Minibinder design against a fungal N-terminal domain-containing protein

The target is a fungal N-terminal domain-containing protein from Chaetothyriales.

Target sequence, possibly a single domain: MDPLSALSLACNVIQLVEWSIEGARTCKELCDNGSLDDNNRVEKYTLEVAAANKEVQTALQSAKSSGGTTRVQRIAQDASSTANELKIVLNRLKLSKSQGIKKIGGAFKTTLKTLISSGTIKKLQQRLELQEKALRSTILKDL

Starting binder: MSLSPRDRRTARRLARDLAFLQERLRRLRRAPDRGSPRGKRAYAATLKALAANLREIARFIRRVA

Computed backbone of the complex, before any changes:
């Protein structure tokens, strides 16, 4: 994988991870507060996570044709998998809001708690920050 | 992978701006007012700026590829 392609993929993954962090924080606020009136926030983060995930998936398909799997590609695969889980949670929350905000089910809270308490998103962020710093250093060295 | 001096300066600027926005996002996530409407607005605005910076990087990559 050439450096420019690696940087492009890293940029797509950075966007996905940052929107996923904000989406997870929003889901946690909804669970902790029991009731939220900000339907626009749920809708926005659902759309942003989905759009960013689509860009990462497209970039991964292009990278697969070049053979081999780099560290950035592995991070991108893990980030996309986590984003898919988050999208399910965000969509469930959106549906609950559209039917009245009476209850958030126990299974829904368990799934959300696993995503947040496992540190999955935090670990992805840490791994991606290391790779992004390495790519920036490589690009600056080429200068 | 040989970039012109002008393109190297552009790449350096874009990388610096990216690092600044990521650091700002980290600070906003830890801020005492992160849960307030003001803190949430600042975070969202910084995410928009990050998205714009990443689009600039993508345009740069397409131009020099």
């Amino acid at each position: 994988m050439d450096p420019l392609s690696a940087l492009s993929l890293a940029c797509n993954v950075i966007q996905l991870v940052e929107w996923s962090i904000e989406g997870a924080r929003t889901c946690k606020e909804l669970c902790d507060n029991g009731s939220l009136d900000d339907n626009n926030r749920v809708e926005k983060y659902t759309l942003e996570v989905a759009a960013a995930n689509k860009e990462v998936q497209t970039a991964l398909q292009s990278a697969k044709s070049s053979g081999g799997t780099t560290r950035v590609q592995r991070i991108a695969q893990d980030a996309s998998s986590t984003a898919n889980e988050l999208k399910i949670v965000l969509n469930r929350l959106k549906l609950s809001k559209s039917q009245g905000i009476k209850k958030i089910g126990g299974a829904f809270k368990t799934t959300l708690k696993t995503l947040i308490s496992s540190g999955t998103i935090k670990k992805l962020q840490q791994r991606l920050e290391l790779q992004e710093k390495a790519l920036r250093s490589t690009i600056l060295k080429d200068l | 992978m040989s970039l012109s001096p002008r393109d190297r300066r552009t790449a350096r600027r874009l990388a610096r701006d990216l690092a600044f926005l990521q650091e700002r996002l980290r600070r906003l996530r830890r801020a005492p007012d992160r849960g307030s409407p003001r803190g949430k607005r600042a975070y969202a605005a910084t995410l928009k700026a990050l998205a714009a910076n990443l689009r600039e990087i993508a345009r740069f990559i397409r131009r020099v590829a």

Every structure and binding outcome here is computed, and none is measured experimentally.

1. Once L18F is introduced, the design becomes a weaker predicted binder. In the binder's first helix, L18 only grazes target I14 and E132. With phenylalanine there, the complex cannot be modelled reliably. The ring may be too bulky for this spot, though no contacts are available to confirm that. The starting design remains the incumbent.

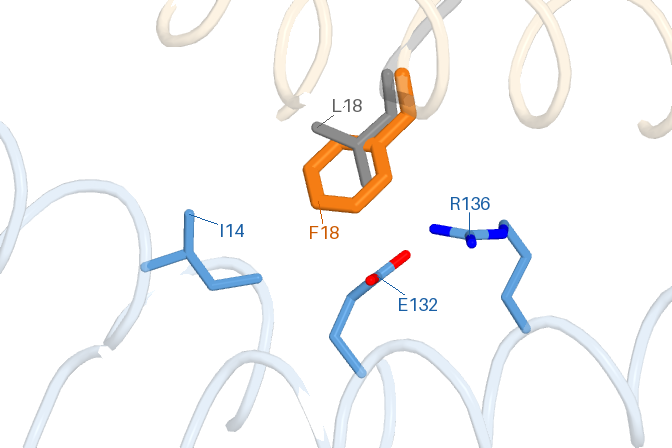
L18F near target I14, E132 and R136, with the old side chain gray, the new one orange and target residues blue. These views use one predicted model apiece and draw its polar contacts as dashes; the text counts only contacts that most of the models share.

2. With Q22I in place, the binder is predicted to outbind the incumbent by a wide margin. Q22, in the first helix, hardly reaches target I14 and E132, whereas isoleucine rests against both and against R136. A branched hydrocarbon plausibly suits I14 and the aliphatic stems of the charged pair. Binder E23 gains a salt bridge to target R136 and binder Y43 gains hydrogen bonds to target E22 and R25, while binder K40 loses its bridge to target E29. Q22I carries forward.

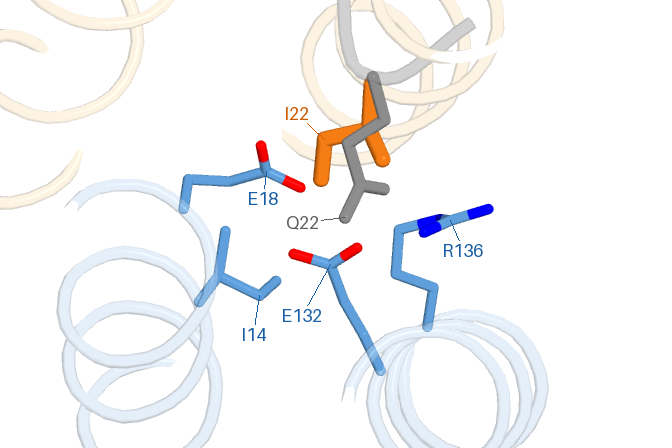
Q22I with target I14, E18, E132 and R136.

3. Introducing R26K and L50N lowers predicted affinity. In the first helix, lysine keeps the salt bridge to target E132 but loses arginine's packing and backbone hydrogen bond with target E129, lying against target E18 instead. In the second helix, L50 rests on target E18, while N50 meets target V49. The binder shifts, and the mutations' effects cannot be separated. Neither is kept.

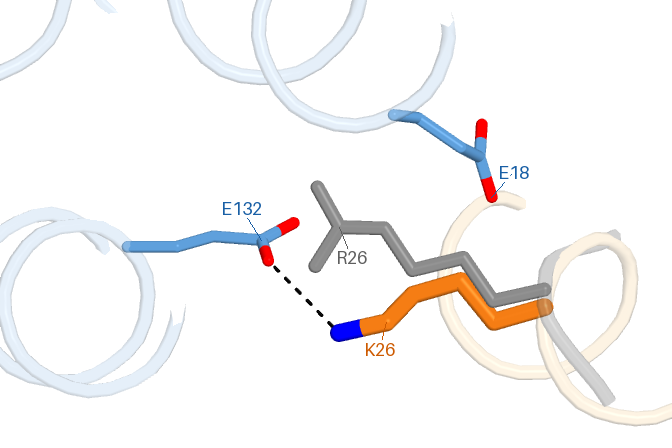
R26K with target E18 and E132, the old binder overlaid on the new pose.

4. According to the prediction, I22Y and A51K make the binder much worse at holding the target. In the incumbent, I22 lies against target I14, E132 and R136, and second-helix A51 touches target W19. The variant has no dependable pose. Tyrosine may crowd its site, or the long, charged lysine may fit poorly beside the tryptophan. The incumbent stands.

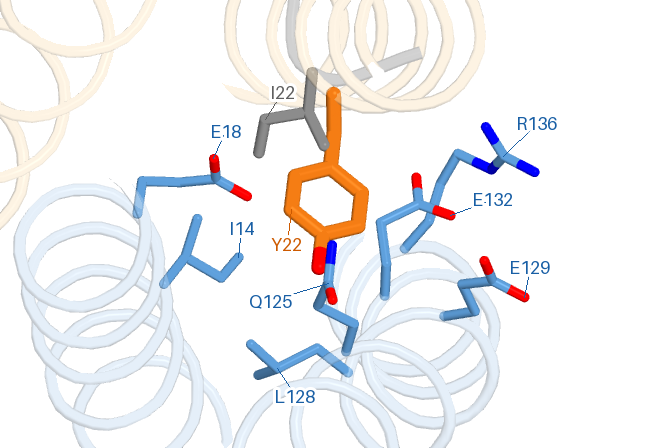
I22Y among target residues including I14, E18, E132 and R136.

5. On this prediction, Y43A with L54F would make binding stronger. Both lie in the second helix. L54 contacts target C11 and Q15, while phenylalanine spreads across target I14, Q15 and W19. Alanine gives up the tyrosine's hydrogen bonds and packing with target E22 and R25. Elsewhere, binder R26 gains salt bridges to target E18 and E129. The broader aromatic surface is a plausible source of the gain, but it is not tested alone. Both mutations enter the incumbent.

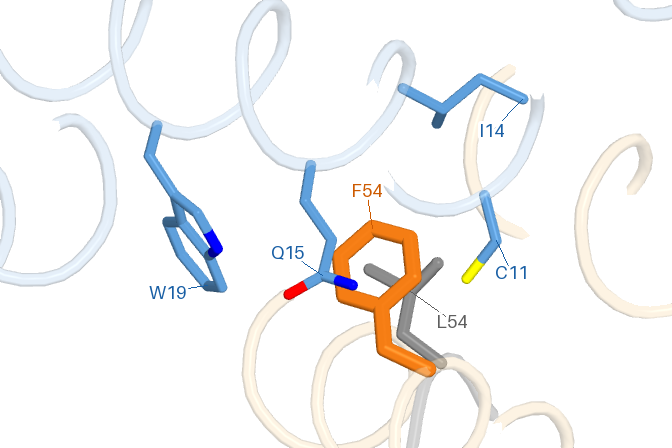
L54F with target C11, I14, Q15 and W19.

6. Once L47K and F60W are introduced into the second helix, predicted binding weakens. Binder position 47 trades packing against target W19 and E22 for a salt bridge to E22, and the ring at position 60 moves from target L7 to L4. Binder R8, A11 and R12 also lose interactions with target L143. Either mutation, or their combination, could be responsible, and the pair is dropped.

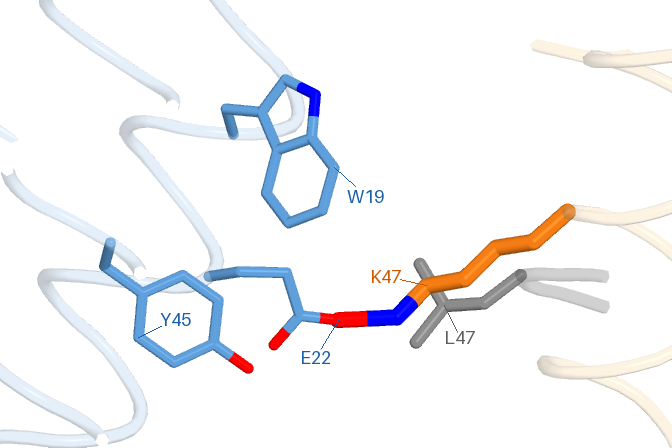
L47K with target W19, E22 and Y45.

7. With R8M and E23D in place, the binder is expected to fall far short of the incumbent. These first-helix positions supply R8's packing against target L143 and E23's salt bridge to target R136. Neither replacement holds a lasting contact, and the binder docks differently. Aspartate keeps the charge but may lack the reach, although losing the arginine could matter too. Both are discarded.

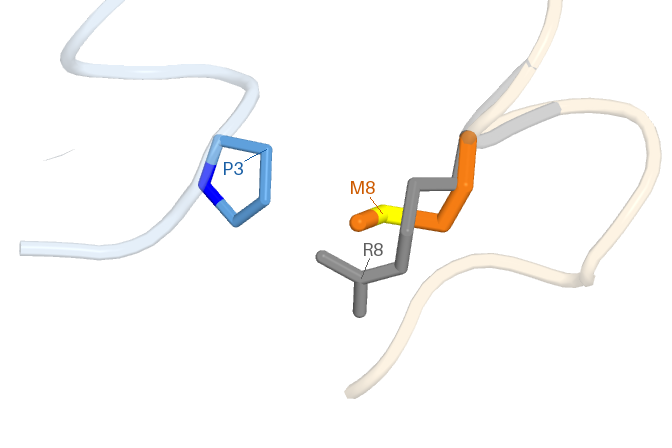
R8M with target P3, the old binder overlaid on the new pose.

8. Introducing L3Y and I57F sharply lowers predicted affinity. Binder L3, in the N-terminal loop, only brushes target P3 and L4, and second-helix I57 sits against target C11. No trustworthy placement emerges for the variant. There may be too little room for a ring beside C11, but the loop mutation cannot be excluded. The incumbent is unchanged.

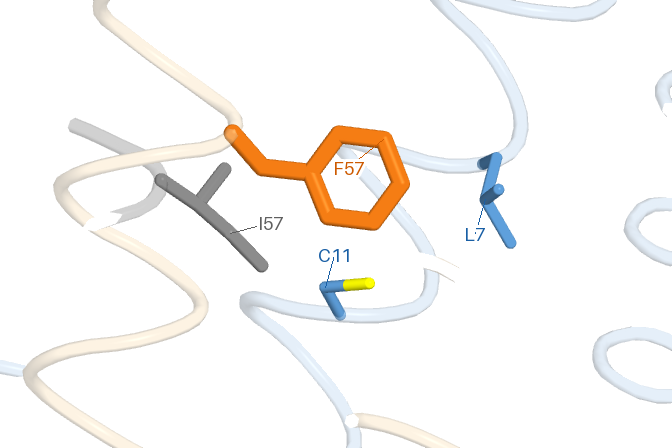
I57F with target L7 and C11.

9. According to the prediction, R12E and I22N leave the binder far worse at holding the target. First-helix R12 touches target L143 and hydrogen-bonds to its backbone, and binder I22 lies against target E132 and R136. These contacts vanish and the pose changes. Glutamate cannot donate that hydrogen bond, and asparagine returns a polar amide to position 22, so either could contribute. Neither is kept.

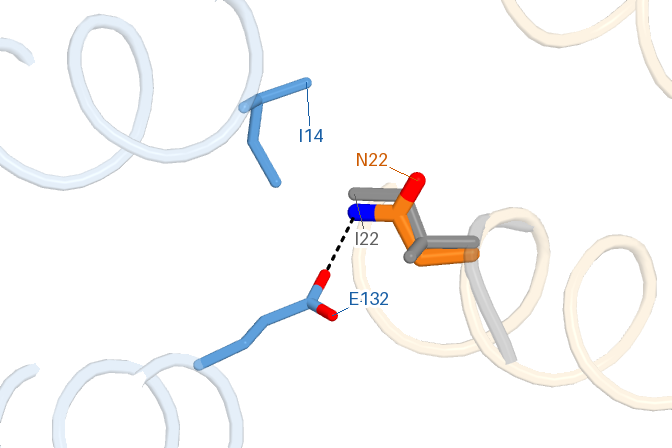
I22N with target I14 and E132, the old binder overlaid on the new pose.

10. On this prediction, R26S would make binding weaker. From the first helix, R26 forms salt bridges with target E18, E129 and E132, while serine makes no persistent contact. This single mutation suggests that a long, positive side chain suits the acidic cluster better than a short, neutral one. New packing elsewhere, including binder R29 against target I21, apparently does not compensate. R26 stays.

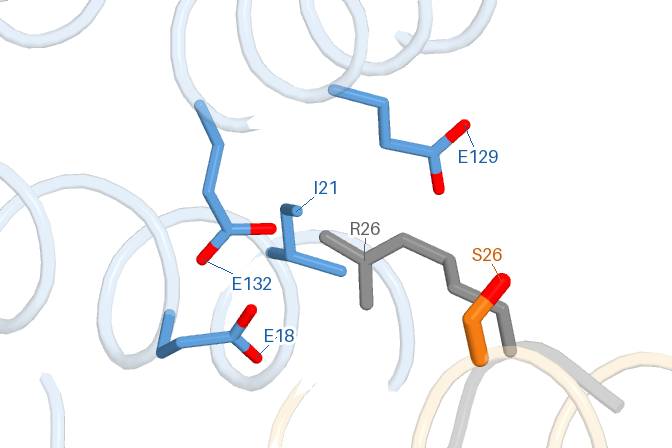
R26S with target E18, I21, E129 and E132.

11. Once M1L and R12G are introduced, the design becomes a much weaker predicted binder. The binder's first residue, in a loop, moves from target P3 to the target's own M1 as the pose changes. Glycine loses R12's hold on target L143 and may also destabilize the first helix, though its share of the loss is unknown. The incumbent stands.

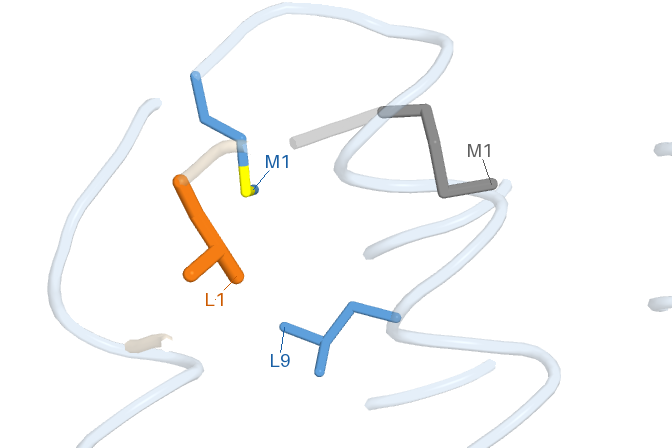
M1L with target M1 and L9, the old binder overlaid on the new pose.

12. With L50I and V64I in the second helix, the binder is predicted to underperform the incumbent badly. Position 50 loses contact with target E18. Position 64 still touches target L4, but binder I61 no longer does. Moving the branch point at 50 or enlarging 64 may disturb a close fit, although these modest contact changes do not fully explain so large a drop. Both are discarded.

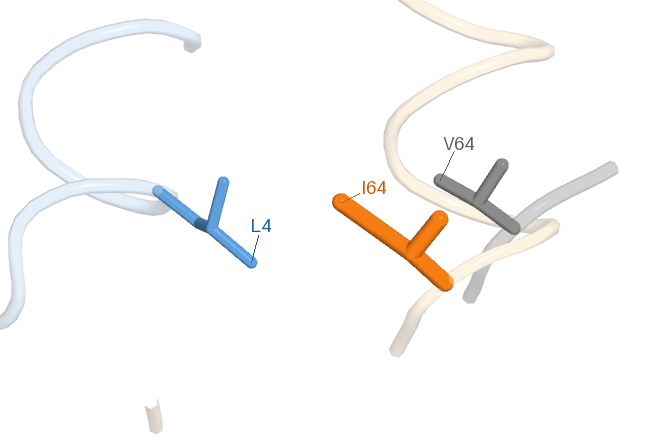
V64I with target L4.

13. Introducing R29Y and F54Q greatly reduces predicted affinity. First-helix R29 forms salt bridges with target E18 and E22. Tyrosine replaces them with a hydrogen bond to E22, while removing a like-charge approach to target R25. Glutamine exchanges F54's packing across target I14, Q15 and W19 for a hydrogen bond to the backbone of target C11. The new bonds seem poor substitutes for charge pairing and aromatic packing. Neither mutation is kept.

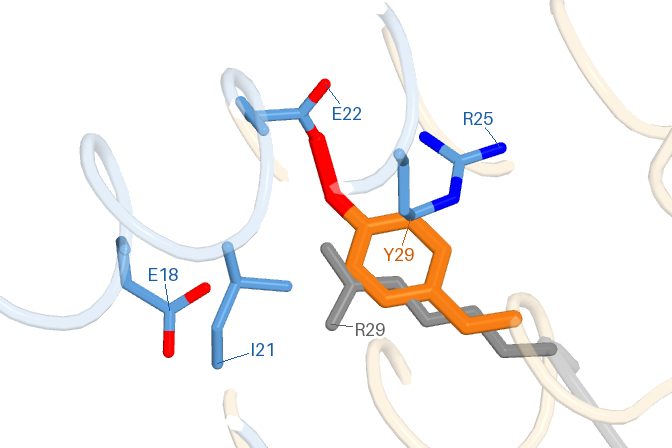
R29Y with target E18, I21, E22 and R25.

14. According to the prediction, I57Y and I61E make the binder's hold much weaker. In the second helix, I57 contacts target C11, and I61 covers target L4, L7 and S8. The variant cannot be placed with confidence. A bulky ring at 57 would echo variant 8, and a carboxylate at 61 probably suits this largely nonpolar patch poorly. The incumbent is retained.

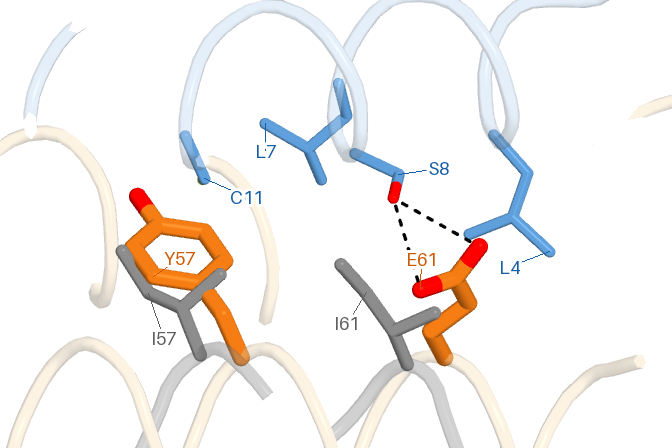
I57Y and I61E with target L4, L7, S8 and C11.

15. On this prediction, A43Y with L47K would strengthen binding. In the second helix, where A43 has no lasting contact, the restored tyrosine packs against and hydrogen-bonds to target E22 and R25. Lysine gives up leucine's contact with target W19 but forms salt bridges to target E18 and E22. Binder A19 also gains contacts with target R136 and L140. In variant 6, with alanine at 43 and tryptophan at 60, the same lysine bridges only to E22, so its value may depend on context. This variant becomes the incumbent.

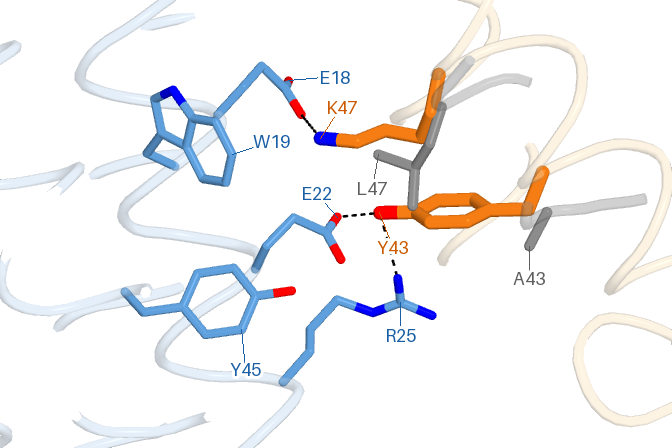
L47K and A43Y with target E18, W19, E22, R25 and Y45.

16. Once K47Y is introduced, predicted binding becomes far weaker. Tyrosine still lies against target E22, but the salt bridges to target E18 and E22 are gone. Binder E23 regains its bridge to target R136, while binder A15 and A19 lose contact with target L143 and L140, respectively. In this background, positive charge at 47 seems more useful than aromatic bulk. K47 stays.

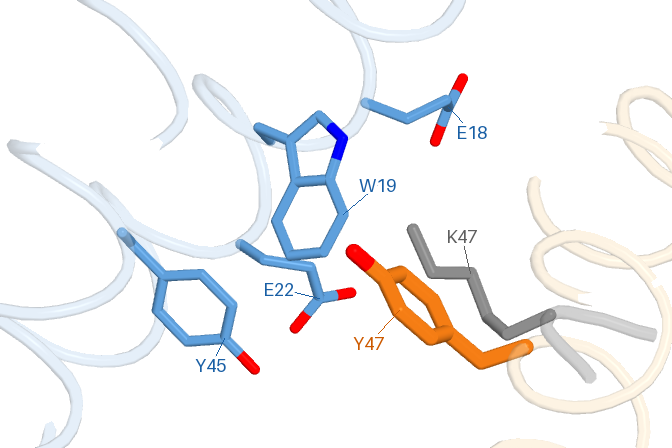
K47Y with target E18, W19, E22 and Y45.

The best design is variant 15, which is predicted to bind far better than the start. It carries Q22I, L47K and L54F, with the original Y43 restored.

Final sequence: MSLSPRDRRTARRLARDLAFLIERLRRLRRAPDRGSPRGKRAYAATKKALAANFREIARFIRRVA

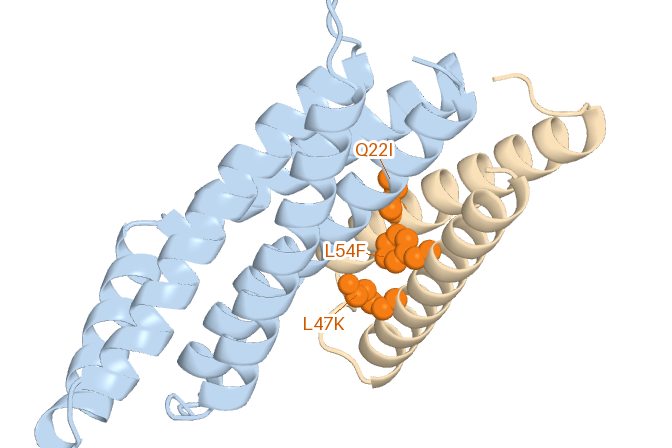
The final complex, with the target pale blue, the binder pale orange and side chains that differ from the start as orange spheres.

The predictions favor a binder that combines closely fitted hydrophobic packing with positive charge facing the target's glutamates. Isoleucine at binder position 22, against target I14, E132 and R136, is the clearest individual gain. Along the second helix, binder L50 rests on target E18, and binder F54 covers target C11, I14 and Q15. Binder I57, F60, I61 and V64 extend that nonpolar face over target L4, L7, S8 and C11. Support for these second-helix choices comes only from paired mutations.

Toward target E18, E22, E129 and E132, the predictions favor long basic side chains. Binder R29, R30 and K47 make the final salt bridges, and binder Y43 adds hydrogen bonds to target E22 and R25. Arginine is also preferred to serine at binder position 26, although it is not among the final model's contacts.

The predictions disfavor phenylalanine at binder position 18 and tyrosine in place of K47. With less certainty about the individual causes, they also disfavor aromatic rings at 22 or 57, polar replacements at 22, 50, 54 or 61, and removal of R12 or R29. Even conservative changes to the packing face, such as L50I with V64I, can carry a large predicted cost.